Changing a minibinder against acetoacetate decarboxylase

The target is acetoacetate decarboxylase from Lentzea.

Target sequence: MSFPPEPWYLRGTLVLSVFRVPRRLVRDEHLPAGTRLITLAGNAFVAVAFVSYEPGGVLTYEELLVATPVWDRGAVAVSVPQIWVDSEASRLGGRELWAIPKQLARFGEGSSIAGVAVTGGVPLPGRWKVAGRVVQRLDGRDVRAHAAMSGRVRLVRAGWMFPVGGPLGYLTGRTPLVSLAMDDMRLTFGQAP

Starting binder: DFYYFYLFLFLFNEKAADEFFELLKKTFKKDPELVKKILKFLKEIYEENGQSKKFEEYLKEFQ

In silico complex, binder last:
């Protein structure tokens, strides 16, 4: 099984919600040495995102992830403690290139991980960008990669279904602080050799 | 609620310093109370995480 070399240029859409959760509920086994979760009063912040990568980029697949801000070497970075994809190429590439702990999953009705429905939408003008380091530890390797994402943003209401017994059950019943959808999303992950 | 959207932009965005400060400057003209809330939250985050010097550097750029 093969996967594209970095950087990956990807296109698609996403829905993302930010939650405040007790720090102890966020998995941290994939944090590099010397990094720590950004917290306030015992709480961490997580972004849960469902991403559909569409034709036009190097791969086409769906992805569900949890991302959390961290302090790393005196600066803000992002770590991804939990992530599922429905592409073996993406799973292998993410793990090998960037130590991102991707697992295989199928998405759709009856998913054991999460479902999401979006209603409403207030479009924000222009394109919006987020960029920075994604920092990971997997199988004894610490990897720091760069990612940049941009797109057209709508502020939305997102209704998540997290099965209580599933791997995101710690989010069941929590209300997001904010939810957004990003259309015409462009993502660059990694750096040229 | 733009407050949490701006917090998202700040917490998940290392490299947008110029754009972030320009956004806050524009927002300050329209809604100075919103910017004050954002800065208060960021101050608390940075202080609790041992990064007070970095926050003070941001404040210099804001002014």
């Amino acid at each position: 099984m093969s996967f594209p070399p970095e950087p990956w240029y990807l296109r698609g859409t996403l829905v993302l919600s930010v939650f405040r959760v007790p720090r102890r509920l966020v998995r941290d086994e994939h944090l590099p040495a010397g990094t720590r979760l950004i917290t306030l009063a015992g709480n961490a912040f997580v972004a849960v995102a469902f991403v559909s990568y569409e034709p036009g980029g190097v791969l086409t697949y769906e992805e569900l992830l949890v991302a959390t801000p961290v302090w790393d070497r005196g600066a803000v970075a992002v770590s991804v403690p939990q992530i599922w994809v429905d592409s073996e190429a993406s799973r292998l590439g993410g793990r090998e290139l960037w130590a991102i702990p991707k697992q295989l999953a199928r998405f759709g009705e009856g998913s054991s991980i999460a479902g999401v429905a979006v209603t409403g939408g207030v479009p924000l003008p222009g394109r919006w960008k987020v960029a920075g380091r994604v920092v990971q530890r997997l199988d004894g390797r610490d990897v720091r990669a760069h990612a940049a994402m941009s797109g057209r943003v709508r502020l939305v209401r997102a209704g998540w279904m997290f099965p209580v017994g599933g791997p995101l059950g710690y989010l069941t019943g929590r209300t997001p602080l904010v939810s957004l959808a990003m259309d015409d999303m462009r993502l660059t992950f990694g750096q040229a050799p | 609620d733009f407050y949490y959207f701006y917090l998202f932009l700040f917490l998940f965005n290392e490299k947008a310093a110029d754009e972030f400060f320009e956004l806050l400057k524009k927002t300050f003209k329209k809604d100075p109370e919103l910017v004050k809330k954002i800065l208060k939250f960021l101050k608390e985050i940075y202080e609790e995480n041992g990064q007070s010097k970095k926050f003070e550097e941001y404040l210099k750029e804001f002014q």

All structures and binding changes described here are computational predictions, not experimental observations.

Trial 1. The starting binder is the first reference, meaning the best design so far. K15E changes a loop lysine that only grazes the target's Ala131. Following this change, the target is predicted to be bound better. Glu15 lies against target Ala131, Gly132 and His146, making a backbone-to-backbone hydrogen bond with Ala131 and another hydrogen bond with His146. Its carboxylate probably helps anchor the loop by pairing with the histidine. K15E joins the reference.

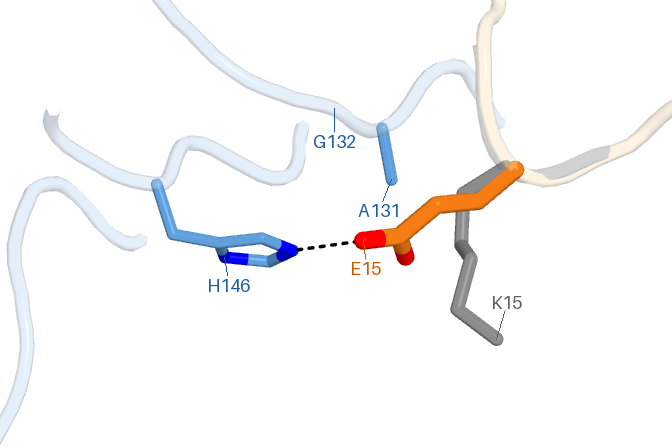
K15E beside target Ala131, Gly132 and His146, with the old side chain gray, the new one orange and target residues blue. These views use one predicted model apiece and draw its polar contacts as dashes; the text goes by what most predictions agree on, which may be fewer bonds.

Trial 2. L11Q replaces a leucine in the first helix that lightly touches target Pro69 and Val76. Checked in silico, it looks like a large downgrade. The binder shifts, with Gln11 hydrogen bonding to the backbone of target Lys129 and resting on Val130, while binder Tyr4 leaves target Leu177 and Val178. A polar amide may be poorly suited to the leucine's nonpolar surroundings. The reference stands.

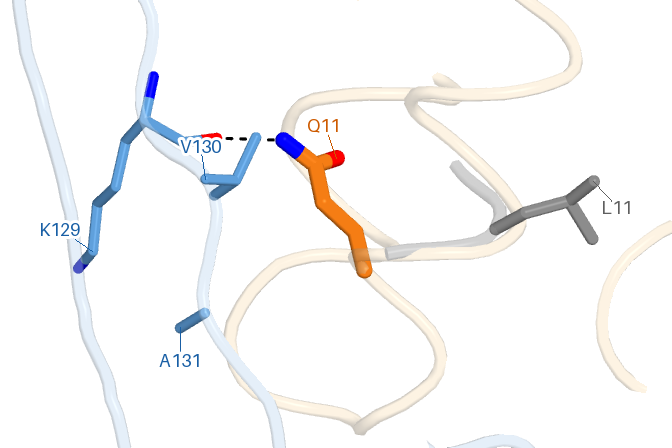
L11Q with target Lys129, Val130 and Ala131, the old binder laid onto the new pose.

Trial 3. Y4M, E15S and Q51E come together. Binder Tyr4 rests on target Leu177 and Val178, Glu15 bonds with Ala131 and His146, and Gln51 leans on Trp71. The modelled variant engages the target far less strongly than the reference. Met4 keeps the same partners, and Glu51 adds a salt bridge to target Arg36. Ser15 holds Ala131 but loses Gly132 and His146, and binder Glu14 loses contacts with target Gly132 and Arg133. Losing the histidine bond may contribute, but the three changes cannot be separated. None is kept.

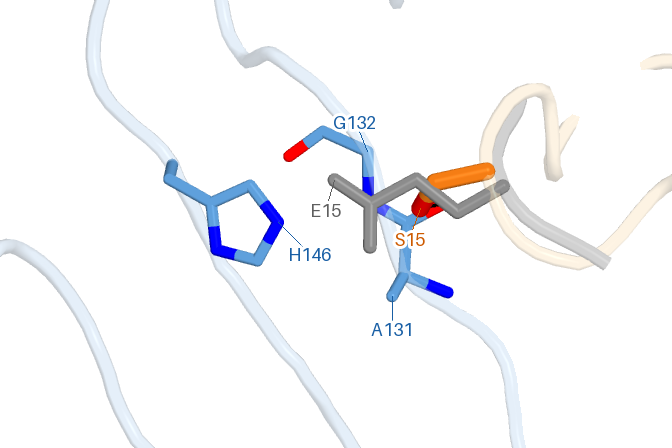
E15S beside target Ala131, Gly132 and His146.

Trial 4. This trial combines D1N, I45R and Q51A. Binder Asp1 brushes target Leu155 and Val178, Ile45 sits on Ile38 and Leu40, and Gln51 meets Trp71. Following these changes, predicted binding is far worse. No reliable arrangement of the complex emerges, so new contacts cannot be read. A charged arginine facing a hydrophobic patch is one plausible cause, though untested alone. The reference stays.

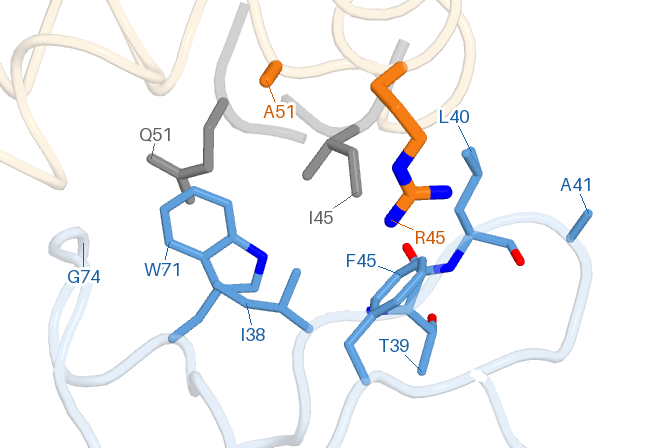
I45R and Q51A near target Ile38, Leu40, Phe45 and Trp71, the variant laid onto the earlier design's pose.

Trial 5. A16N changes a loop alanine with no stable contact to the target. On a computational check, it looks like an upgrade. Asn16 merely skims target Ala131, and binder Glu14 gives up contacts with target Gly132 and Arg133, as it did in trial 3. The contacts do not explain the gain, although asparagine may favor a useful loop shape. A16N is carried forward.

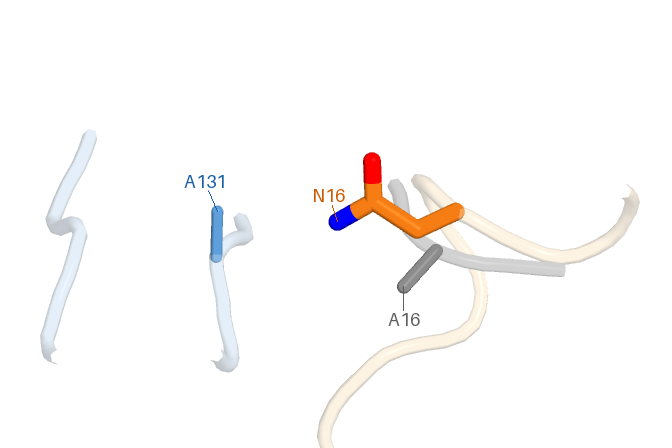
A16N beside target Ala131.

Trial 6. F8L replaces a ring in the first helix that lies against target Val18, Phe45 and Leu177. This variant is predicted to engage the target less strongly than the reference. Leu8 finds no lasting partner, and the binder shifts, with its Phe2 leaving target Leu124 and Leu155. Leucine is also hydrophobic, but probably lacks the reach and broad face to span this patch. Phe8 stays.

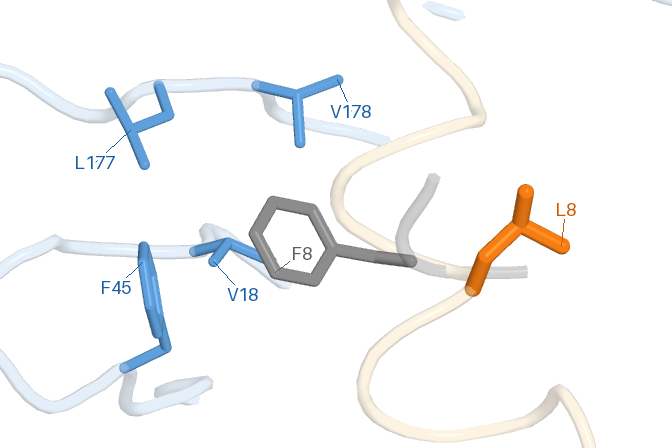
F8L among target Val18, Phe45, Leu177 and Val178.

Trial 7. Y46W enlarges a residue in the third helix that rests on target Trp71. Following the change, the target is expected to be bound worse. Trp46 reaches both Trp71 and Val76, but binder Gln51 loses Trp71, and binder Lys54 loses its hydrogen bond to the backbone of target Gly74. The bigger ring seems to gain contact at its neighbors' expense. Tyr46 is retained.

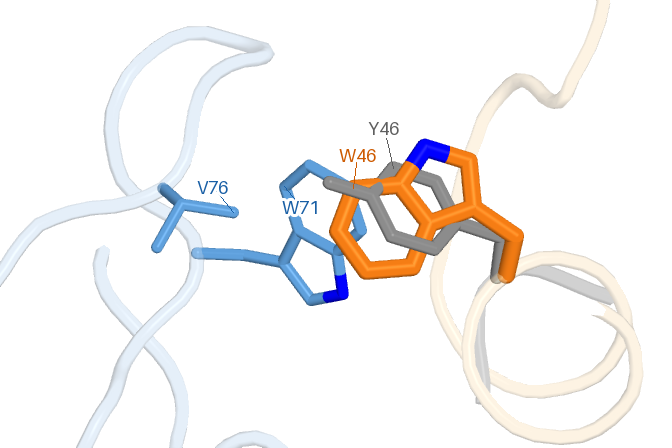
Y46W beside target Trp71 and Val76.

Trial 8. F2L, L9Y and Q51M are tried together. Binder Phe2 contacts target Leu124 and Leu155, Leu9 contacts Trp128, and Gln51 contacts Trp71. Checked in silico, the set looks like an upgrade. Leu2 only grazes the two leucines, and Met51 stays on Trp71. Tyr9 covers both Trp128 and Lys129 and hydrogen bonds to the Lys129 backbone. Broader coverage by its ring could help, as could a less polar side chain against Trp71, but neither is isolated. All three enter the reference.

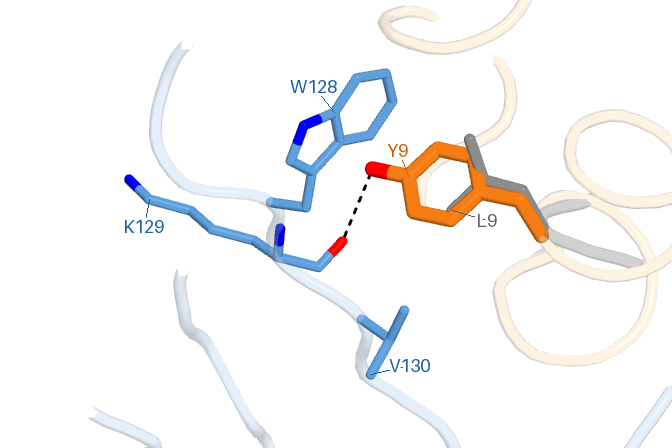
L9Y beside target Trp128, Lys129 and Val130.

Trial 9. The changes are N16Y, E44S and K54Y. Binder Asn16 skims target Val130 and Ala131, Glu44 skims Leu40, and Lys54 lies on Trp71 while bonding to the Gly74 backbone. The computed variant engages the target less strongly than the reference. Tyr16 spreads over target Lys129, Val130 and Ala131, and Ser44 remains marginal. Tyr54 touches Gly74 without the hydrogen bond or the Trp71 contact, and binder Glu14 trades its bond to target Val76 for contacts around Gly132. Those lost bonds may outweigh the added packing. The set is dropped.

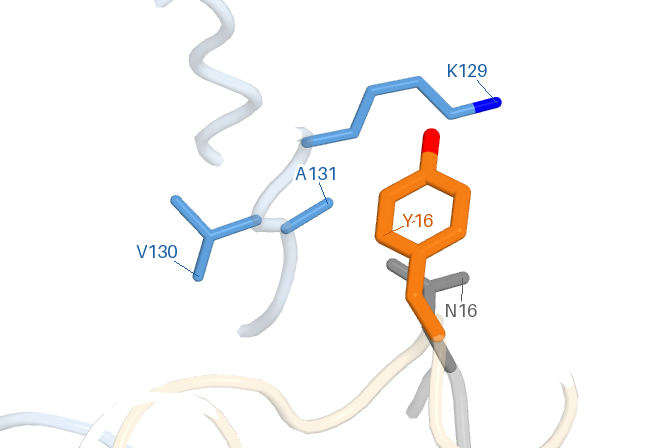
N16Y beside target Lys129, Val130 and Ala131.

Trial 10. D1M, F8L and I45Y are combined. Binder Asp1 brushes target Leu155 and Val178, Phe8 spans Val18, Phe45 and Leu177, and Ile45 rests on Leu40. Following these changes, the target is predicted to be bound far worse. Met1 picks up Leu155, Leu8 reaches only target Leu16 and Val18, and Tyr45 contacts Ile38 instead of Leu40. Binder Glu14 and Lys54 also lose their bonds to the target backbone. F8L is unfavorable alone and probably contributes, though the others may add to the cost. The reference is unchanged.

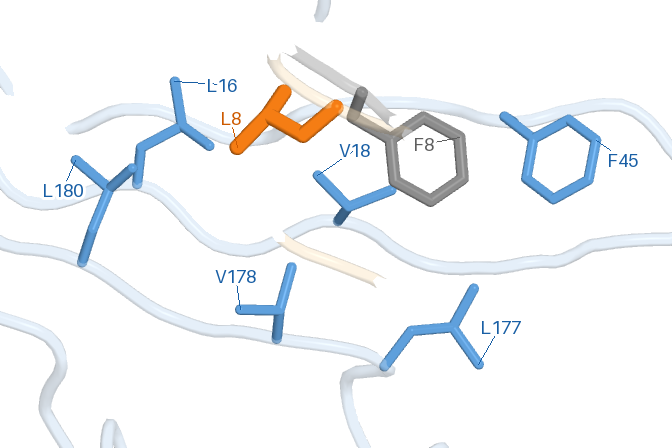
F8L among target Leu16, Val18, Phe45, Leu177 and Leu180.

Trial 11. E14L replaces a loop glutamate that lies against target Val76 and hydrogen bonds to its backbone. The computational check points to a large downgrade. Leu14 makes no consistent contact. Binder Glu15 takes up a bond to Val76, but Phe12 loses target Ala47 and Ala67, and Asn13 loses its bond to Lys129. Glutamate likely tethers the loop, keeping its neighbors seated in a way leucine cannot. Glu14 stays.

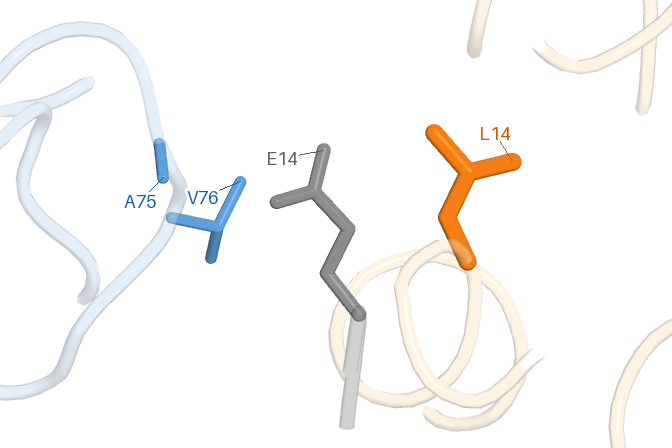
E14L beside target Ala75 and Val76.

Trial 12. This trial makes F8Y, L11F and E15Q. Binder Phe8 covers target Val18, Phe45 and Leu177, Leu11 grazes Pro69 and Val76, and Glu15 touches Ala131 and bonds to His146. The variant is predicted to engage the target far less strongly than the reference. The binder shifts, and Phe11 takes the pocket that binder Phe12 normally fills, formed by target Ala47, Ala67, Thr68, Pro69 and Val78. Tyr8 moves to Trp128, and Gln15 loses His146. The new ring may pull the helix out of register, though no single change can be blamed. All are discarded.

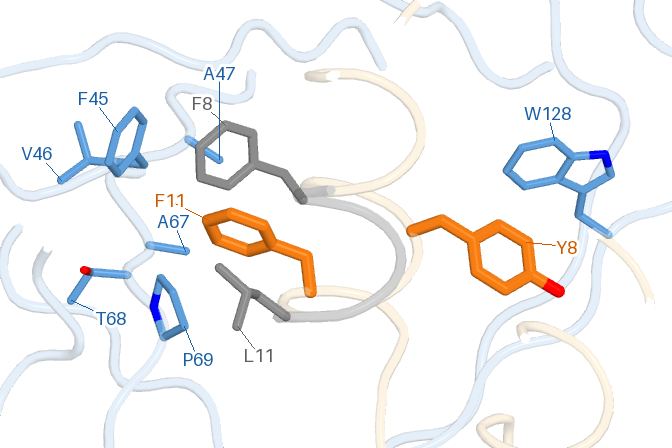
L11F and F8Y with target Phe45, Ala47, Ala67, Pro69 and Trp128, the old binder laid onto the new pose.

Trial 13. E48L changes a glutamate in the third helix that rests on target Leu40 and hydrogen bonds to the Ala41 backbone. Following this change, modelled binding is far worse. Leu48 still touches Leu40, but the hydrogen bond is gone, and binder Lys54 slips off target Trp71. The exposed backbone of this target loop apparently needs a polar partner, even beside a leucine. Glu48 is kept.

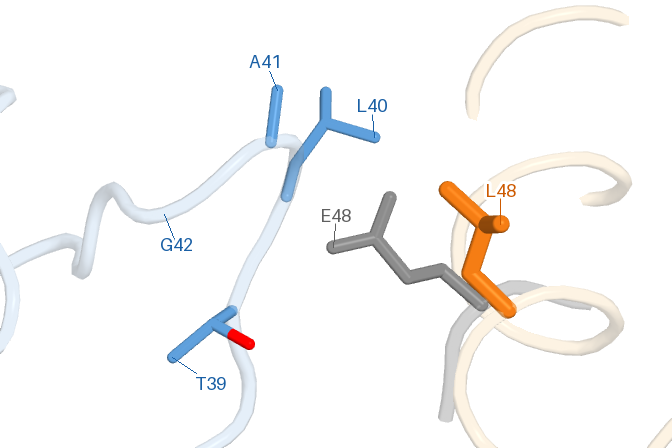
E48L beside target Thr39, Leu40, Ala41 and Gly42.

Trial 14. Y9F removes the hydroxyl from a ring that covers target Trp128 and Lys129, where the tyrosine also bonds to the Lys129 backbone. Checked in silico, it looks like a wash. Phe9 contacts Trp128 and Val130 without the hydrogen bond. This suggests that the bond is dispensable as long as the ring packs well. The reference keeps Tyr9.

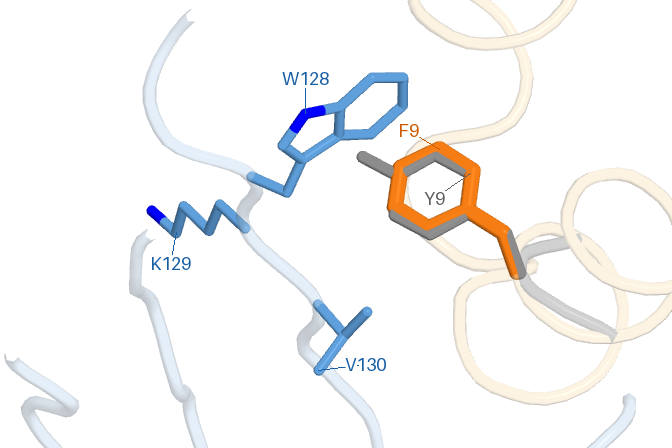
Y9F beside target Trp128, Lys129 and Val130.

Trial 15. L2T replaces a leucine near the binder's N-terminus that only brushes target Leu124 and Leu155. The variant is expected to engage the target about as strongly as the reference. Thr2 retains a faint contact with Leu155, and there was probably little packing to lose. Leu2 remains.

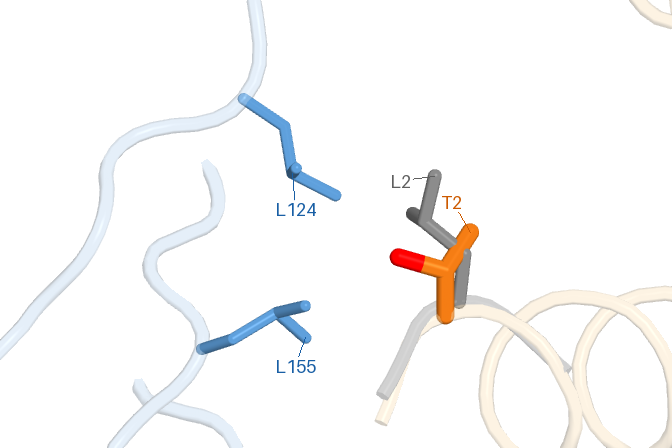
L2T near target Leu124 and Leu155.

Trial 16. L2K puts a positive charge in place of the same leucine, with its light hold on target Leu124 and Leu155. Following the change, the target is predicted to be bound about equally well. Lys2 has no persistent contact and can presumably point into solvent. The reference is again unchanged.

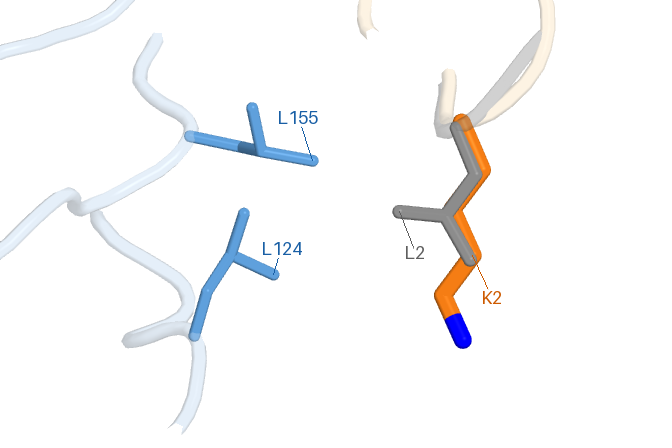
L2K near target Leu124 and Leu155.

The best design is the one from trial 8, carrying F2L, L9Y, K15E, A16N and Q51M. It is predicted to bind far better than the starting binder, with a confidently modelled interface.

Final binder: DLYYFYLFYFLFNEENADEFFELLKKTFKKDPELVKKILKFLKEIYEENGMSKKFEEYLKEFQ

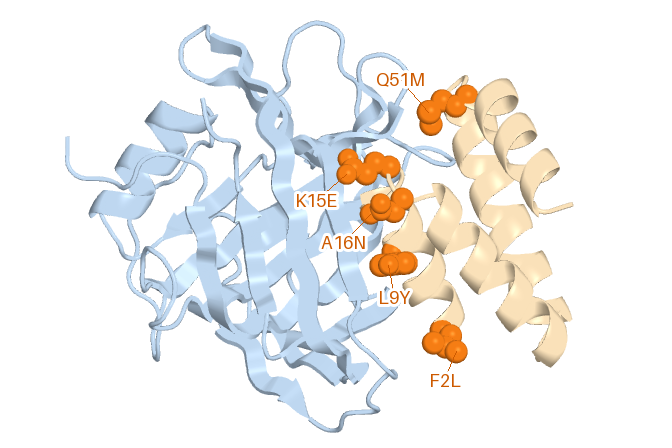
The whole final complex, with the target pale blue, the binder pale orange and side chains that differ from the start as orange spheres.

For this target, the predictions favor an aromatic first helix laid across hydrophobic strands. Binder Phe8 is preferred over leucine against target Val18, Phe45 and Leu177, and either tyrosine or phenylalanine at binder position 9 serves against target Trp128. Binder Tyr4 covers target Leu177 and Val178, Phe5 sits among Leu124, Trp128, Val153, Leu155 and Leu180, and Phe12 fills the pocket around Ala47 and Pro69, though none of these three is tested alone.

Around that core, the predictions favor polar anchors: binder Glu14 to the backbone of target Val76, Glu15 to His146, and Glu48 to the Ala41 backbone. Asparagine is preferred to alanine at binder position 16, for unclear reasons. Binder Ile45 on target Leu40, and Met51 and Lys54 on target Trp71, complete the fit, with support only from combined changes. Binder position 2 tolerates nonpolar, polar and charged side chains.

The predictions argue against leucine at binder positions 8, 14 and 48, glutamine at 11 and tryptophan at 46. More broadly, they disfavor new contacts that come at the price of shifting the first helix or breaking the polar anchors.